Client: The target is a methyltransferase type 11 domain-containing protein from Thermococcaceae: MVFAMMEDKWNFDEWAQSYDEDVKQENWIHKDYKKVLKLVAEKAKGIVVDIGCGTGNILRVIKCEQYIGVEPSGEMRRVFKEKWGFEPVNGHFLDILLPAETADTVITTYAFHHVPDGEKENAIKEMLRVLKHDGKIVIGDVMFESEEEKRRIGEEDGIAGEIEDEYFATVEHLREICERLGLEFTFEQINRYVWIAEMKRTTR

The starting design is a 70-residue minibinder: SSIYDEGSRTFHALNRQLEGWADDDREKAVDLIIELGKPDPELAREVATDPKLLRAAFEELRRERPELFQ

The two are predicted to dock like this:
Amino acid sequence: MVFAMMEDKWNFDEWAQSYDEDVKQENWIHKDYKKVLKLVAEKAKGIVVDIGCGTGNILRVIKCEQYIGVEPSGEMRRVFKEKWGFEPVNGHFLDILLPAETADTVITTYAFHHVPDGEKENAIKEMLRVLKHDGKIVIGDVMFESEEEKRRIGEEDGIAGEIEDEYFATVEHLREICERLGLEFTFEQINRYVWIAEMKRTTR
Amino acid sequence: SSIYDEGSRTFHALNRQLEGWADDDREKAVDLIIELGKPDPELAREVATDPKLLRAAFEELRRERPELFQ
């Protein structure tokens, strides 16, 4: 029925090609990309704020009462709008441009490494400001256990230059930040490069 | 800055309708609505907001493209 209604406007070969491109993994950073998005989405609930949402790939798998994307790149926001029919908020990790206590879950995928190391604590504070008191932050990104492991893996895998061009977090540094901020911190390594970290306020 | 624009309403309506669906089926239903929306945004909104149309479109996709459901 629906495909017949679309007969003059829709080509199944175009659908197949678009679908295949969406599941492609093009570089070392995006290994298991779809799996990581699903794992982060599974931890989200209620009002979800997505920092550095890009073109909105998480929307294929997110379950939520409300989704609010946040993306500083005008080009990414335009592509997001073309794809999904609505636009993210023009904010970033250090100024999300949403009211305090808006989100039940704050998520970010493949974006946190853009935050300079000296600003990571401030970025977490800004995510906490937007988060409801009983909510949580979920970060899925390329990370390393420590600075020593970052250097070792960079050398072993021939990607030291690419690592130096970014600010990939270390679990050790995030733990230190969470201790200073009184946050519960849990994490899971997904593959050689990608980790999921969760942070929430301690119960008082 | 309106969270209630037409596209946002369509996405959230679809998300509510997909409650109880298996995860892989949800993903395909979302992709279906995206692809319908490229040539015909109004039809995509109609299908996304009508449970009978959404189920019918999904079953038509399963029938026309069985290789996506392995």
């Amino acid at each position: 029925m629906v495909f017949a209604m679309m007969e003059d406007k829709w080509n199944f070969d175009e659908w197949a090609q678009s679908y295949d491109e969406d599941v492609k993994q093009e570089n070392w950073i995006h290994k298991d990309y779809k799996k990581v998005l699903k794992l982060v989405a599974e931890k989200a609930k209620g009002i979800v704020v997505d920092i550095g949402c890009g073109t909105g790939n998480i929307l294929r798998v997110i379950k939520c009462e409300q989704y609010i994307g946040v993306e500083p790149s005008g080009e990414m926001r335009r592509v997001f709008k073309e794809k999904w029919g609505f636009e993210p908020v023009n904010g970033h990790f250090l100024d999300i441009l949403l009211p305090a206590e808006t989100a039940d879950t704050v998520i970010t995928t493949y974006a946190f490494h853009h935050v300079p190391d000296g600003e990571k604590e401030n970025a977490i504070k800004e995510m906490l400001r937007v988060l409801k008191h009983d909510g949580k932050i979920v970060i899925g990104d390329v990370m390393f256990e420590s600075e020593e492991e970052k250097r070792r893996i960079g050398e072993e895998d021939g990607i030291a230059g690419e690592i130096e061009d970014e600010y990939f977090a270390t679990v050790e540094h995030l733990r230190e930040i969470c201790e200073r901020l009184g946050l519960e911190f849990t994490f899971e390594q997904i593959n050689r490069y990608v980790w999921i970290a969760e942070m929430k306020r301690t119960t008082r | 800055s309106s969270i209630y624009d037409e596209g946002s309403r369509t996405f959230h309506a679809l998300n509510r309708q997909l409650e109880g669906w298996a995860d892989d089926d949800r993903e395909k239903a979302v992709d279906l609505i995206i692809e319908l929306g490229k040539p015909d945004p109004e039809l995509a909104r109609e299908v996304a907001t009508d449970p009978k149309l959404l189920r019918a479109a999904f079953e038509e996709l399963r029938r026309e493209r069985p290789e996506l459901f392995q």

Where does it sit?

Consultant: Across two patches. Binder helix 1 and much of helix 2 meet the target from L59 to Y67, along with W84 and F86. The end of helix 2 and the rest of the binder cover the target's N-terminal region, including F3, M6, W10 and W15. Every structure and binding outcome here is a computer prediction, not a measurement. Each step is compared with the baseline, the best design so far.

Client: What does Y4F do? Binder Y4, in the opening loop, has no consistent target contact.

Consultant: Predicted binding is about the same, so the baseline stays. F4 rests against target Q66, with no evident benefit.

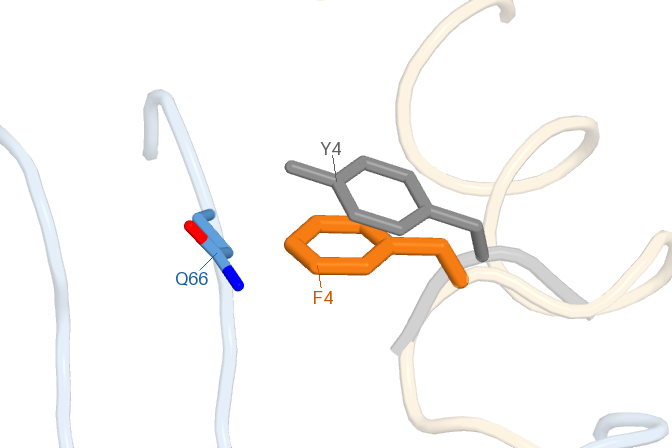
Y4F beside target Q66, with the old side chain gray, the new one orange and target residues blue. Throughout, dashed lines are the polar contacts of just the one model drawn; some don't hold up in repeat predictions, and the text doesn't count them.

Client: And G7F? This helix 1 glycine grazes target W84, G85 and F86.

Consultant: The variant is predicted to bind far worse and is dropped. It cannot be placed reliably on the target. The helix probably lies too close to the surface here to fit a ring.

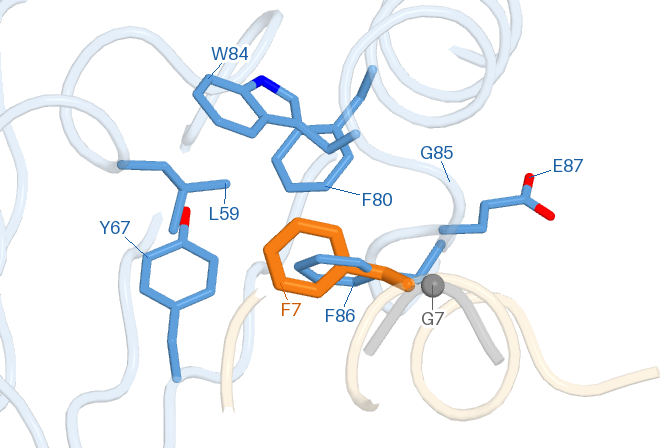
G7F laid onto the baseline's pose, near target W84, G85 and F86.

Client: What about D5S, at a binder loop position with no regular partner?

Consultant: It scores level with the baseline and is set aside. The serine only brushes target G85 and F86.

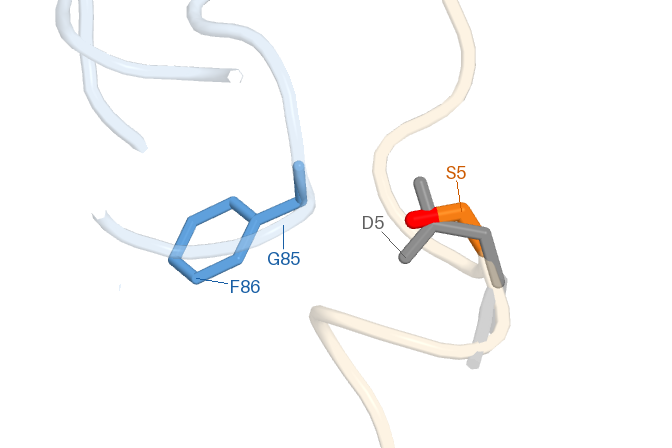
D5S with target G85 and F86.

Client: A57S changes a helix 4 alanine that lies against target V2.

Consultant: The predicted effect is neutral, so alanine stays. Serine still meets V2. Binder I3 gains contact with target I68, while binder D40 loses its salt bridge to K9 and binder E64 leaves F3.

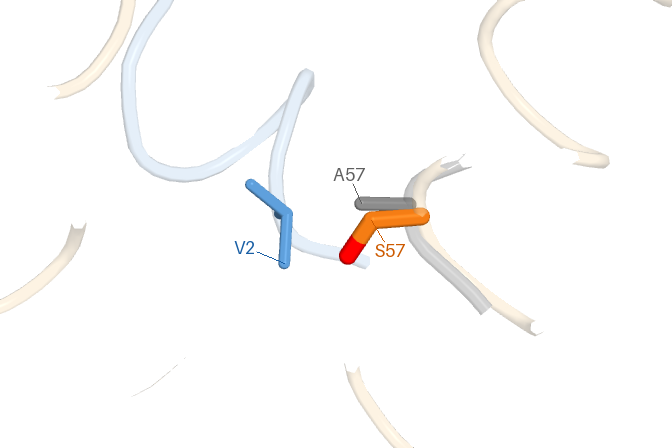
A57S beside target V2.

Client: Suppose G7I, E35M and R65I come together. Binder G7 skims target W84 to F86, E35 in helix 2 meets target W10 and W15, and loop residue R65 meets target F12.

Consultant: That step underperforms by a wide margin in silico and is discarded. No dependable bound arrangement emerges. Crowding at position 7 would fit with G7F, but the three effects cannot be separated.

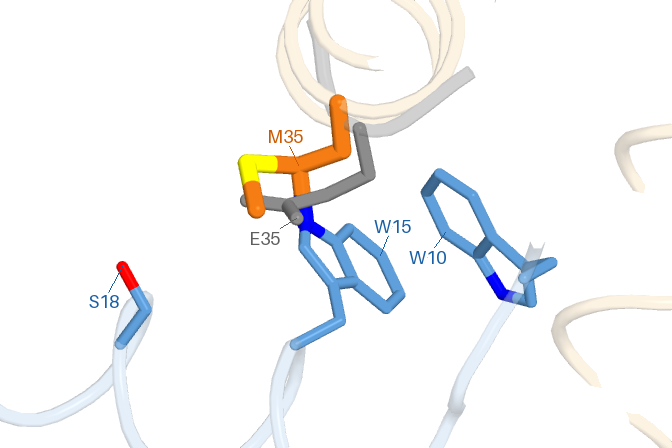
E35M with target W10, W15 and S18.

Client: How about F11W, D31N and E60H? Binder F11 sits among target L59, I62 and F86. Binder D31 touches W15 and forms a salt bridge with R60, while binder E60 touches F3 and hydrogen-bonds to the target's first three backbone positions.

Consultant: Together they leave the prediction essentially unchanged, and none is kept. W11 hydrogen-bonds to the backbone of target L59 and reaches C64, Y67 and W84. N31 trades the salt bridge for a hydrogen bond, and H60 bonds to target E7 instead of the backbone. Gains and losses may cancel.

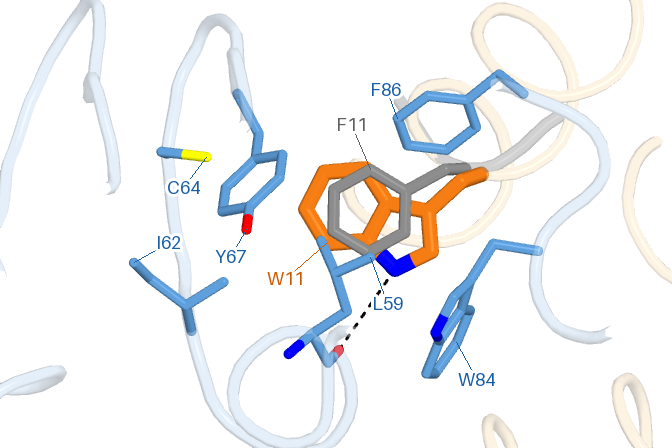
F11W among target L59, I62, C64, Y67, W84 and F86.

Client: What happens with R26H in helix 2? The arginine hydrogen-bonds to the backbone of target I62 and lies along K63.

Consultant: It is predicted to bind better and becomes the baseline. Histidine preserves both contacts. Being mostly uncharged, it probably relieves the repulsion between the arginine and the positive K63.

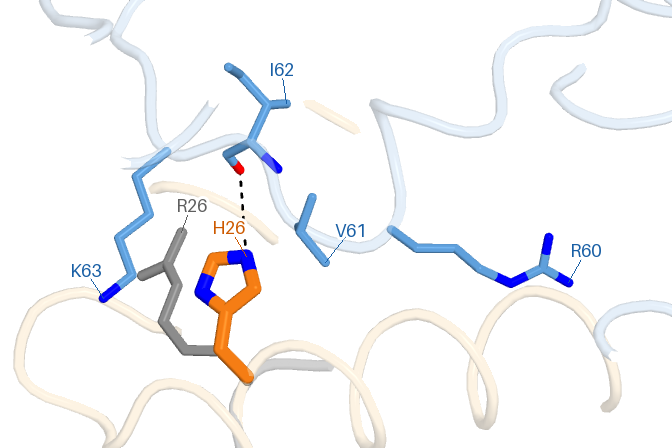
R26H beside target I62 and K63.

Client: And I34A, where helix 2 leans on target W84?

Consultant: The predicted effect is positive, and the edit carries forward. Alanine still touches W84, and binder L32 takes over from L36 against target W10. Alanine favors a helix more than beta-branched isoleucine does, which may be the reason.

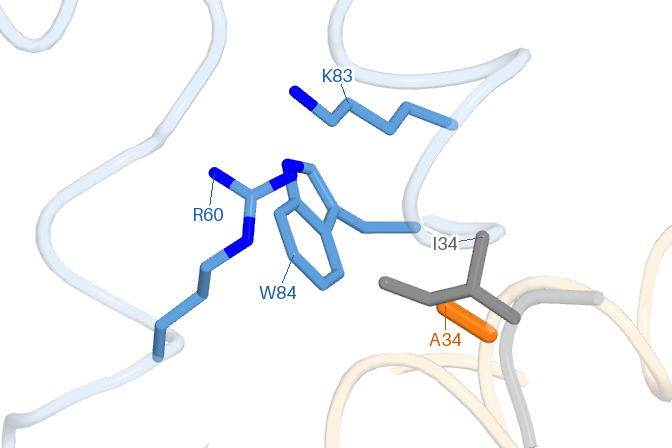
I34A with target R60, K83 and W84.

Client: E27R is in the same helix. The glutamate forms a salt bridge with target K34 and contacts R60 and V61.

Consultant: That scores far below the baseline, so glutamate stays. The arginine hydrogen-bonds to target Y19 and still touches R60, but the salt bridge is gone. A positive side chain probably suits the neighborhood of K34 and R60 poorly.

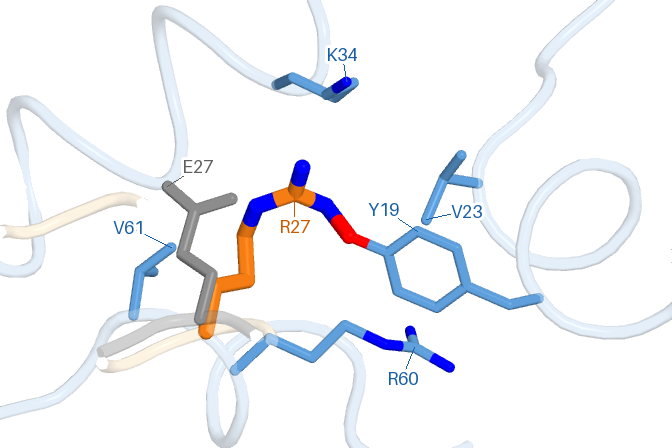
E27R among target Y19, K34, R60 and V61.

Client: What if the binder alanine against target W84 becomes leucine, A34L?

Consultant: The two perform alike in silico, and alanine remains. Leucine reaches target K83 as well as W84. So there is room for a larger residue, and isoleucine's drawback was more likely its branching next to the backbone than its size.

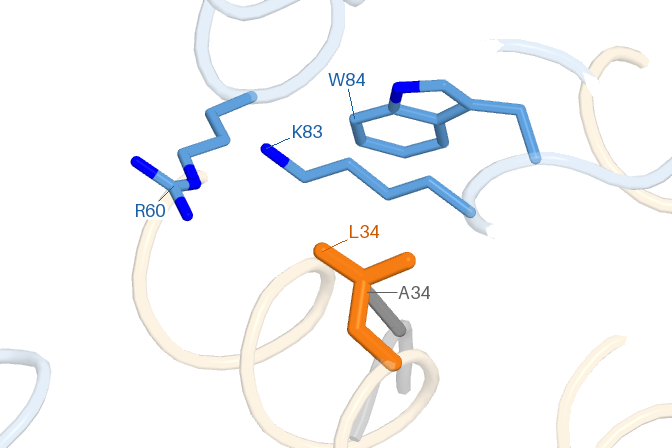
A34L with target K83 and W84.

Client: H12T alters a helix 1 histidine that rests on target Q66 and hydrogen-bonds to the backbone of Y67.

Consultant: It is predicted to bind more weakly and is not kept. Threonine makes only glancing contact with target E65 and Q66, and seems too short to supply that hydrogen bond.

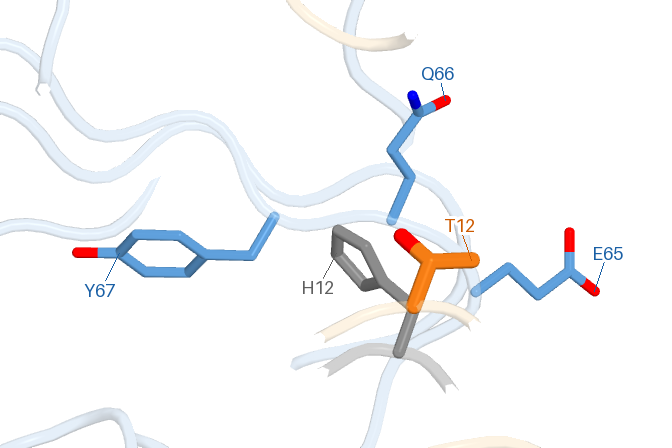
H12T beside target E65, Q66 and Y67.

Client: How does S8A fare? This helix 1 serine faces target F86.

Consultant: It outperforms the baseline in silico and replaces it. Alanine touches the same ring, so the contacts alone do not explain the gain. Plausibly a methyl group suits both the helix and the nonpolar ring better than a side chain bearing a hydroxyl.

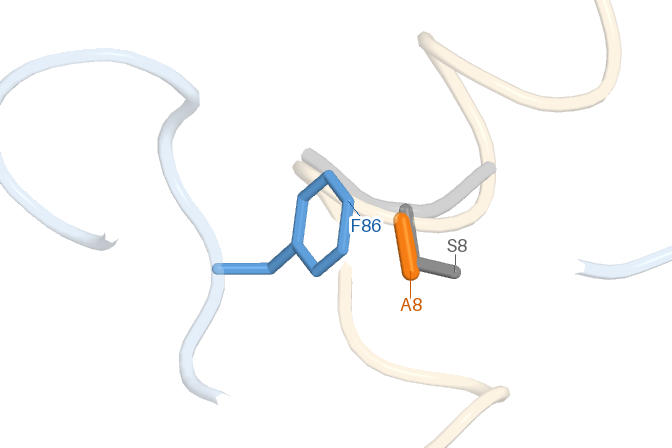
S8A against target F86.

Client: And P39N, at a binder loop proline next to target K9?

Consultant: There is no appreciable predicted change, and proline stays. Asparagine has no lasting target contact, and binder D40 loses its salt bridge to K9, which suggests that these contacts contribute little.

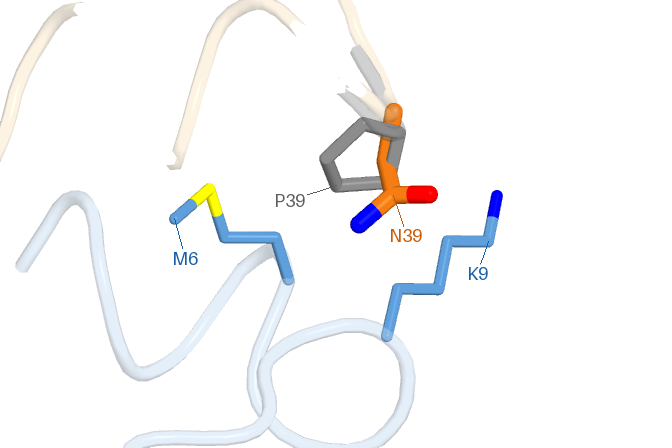
P39N near target M6 and K9.

Client: What about L43I? This helix 3 leucine just reaches target M5 and M6.

Consultant: It ties with the baseline in the predictions and is left out. Isoleucine settles against M6, so either shape appears acceptable.

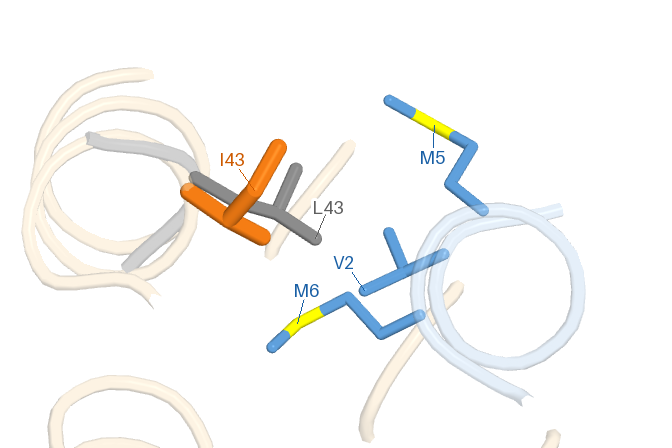
L43I with target V2, M5 and M6.

Client: K28I replaces a helix 2 lysine that has no stable contact with the target.

Consultant: The predicted effect is negligible, and the baseline holds. Isoleucine only grazes target W15, presumably burying little surface.

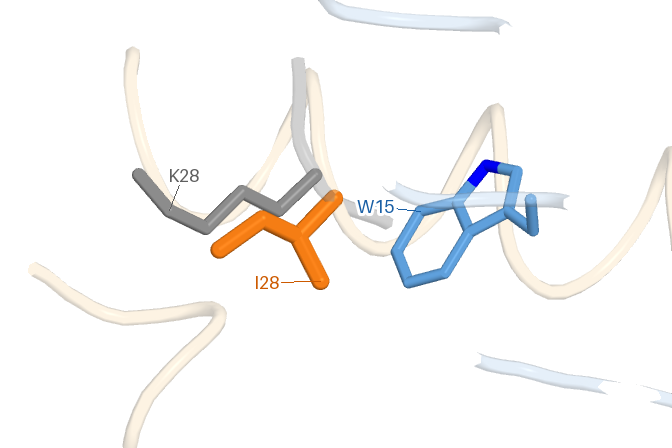
K28I near target W15.

Client: What if Y4F, D5S and K28I are combined? In this baseline, binder D5 lies against target F86, while Y4 and K28 lack regular partners.

Consultant: The combination is predicted to bind more tightly, and all three edits carry forward. F4 contacts target Q66 and I68, S5 skims G85 and F86, and I28 has no consistent partner. Binder F11 also gains target Y67, and binder L68 gains A16. Each edit was neutral alone, though Y4F and D5S were judged on an earlier baseline. Small effects may add up, but no single edit can take the credit.

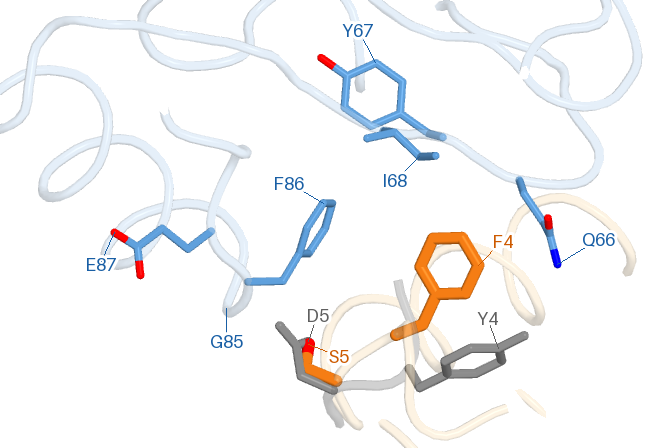
D5S and Y4F with target Q66, I68, G85 and F86.

Client: And H12A, H26R and R65H together? Binder H12 engages target Q66 and the Y67 backbone, and binder H26 engages K63 and the I62 backbone. Binder R65 touches target F12, bonds to its backbone and forms a salt bridge with D13.

Consultant: The predicted effect is negative, so the baseline stands. A12 loses its hydrogen bond, and R26 returns a positive charge to the side of target K63. H65 still touches F12 but loses the backbone bond, and holds D13 by a hydrogen bond instead. The first two changes echo earlier steps and could account for the drop, leaving the effect of R65H unknown.

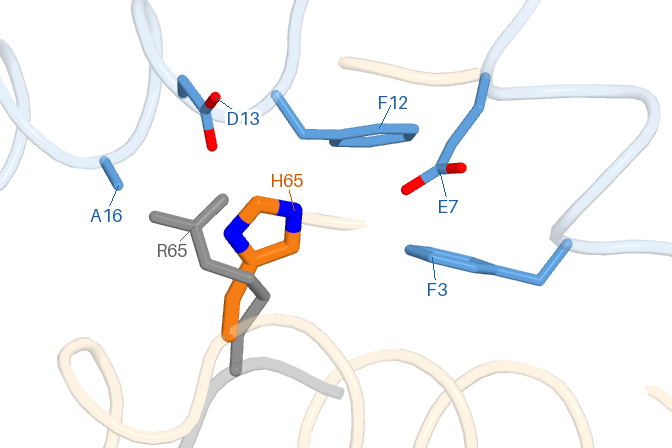
R65H near target F12 and D13.

Client: Which design is best overall?

Consultant: The one carrying Y4F, D5S, S8A, R26H, K28I and I34A. It is predicted to bind far better than the start, with a confidently modelled interface: SSIFSEGARTFHALNRQLEGWADDDHEIAVDLIAELGKPDPELAREVATDPKLLRAAFEELRRERPELFQ

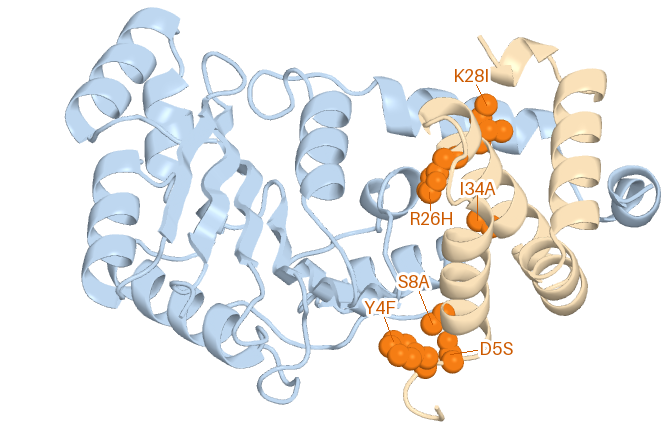
The whole final complex, with the target pale blue, the binder pale orange and side chains that differ from the start as orange spheres.

Client: So what does this target want from a binder?

Consultant: Along binder helix 1, the predictions favor glycine at 7 and alanine at 8, close to target F86, and histidine at 12 to reach the Y67 backbone. An aromatic residue at 11 covers target L59 and I62. In helix 2, they favor glutamate at 27 for target K34, a largely neutral histidine at 26 beside K63, and a helix-friendly alanine or leucine at 34 against W84. Binder F4, S5 and I28 are favored as a set.

In the modelled complex, binder N15 also bonds to the target's backbone, D31 pairs with target R60, and R65 pairs with target D13. Binder leucines 32, 36, 61 and 68 cover the nonpolar patch around target W10 and W15. No step isolates any of these positions.

Binder positions 39, 43 and 57 tolerate the edits tried. The predictions argue against bulk at 7, a short side chain at 12, arginine at 26 or 27, and isoleucine at 34.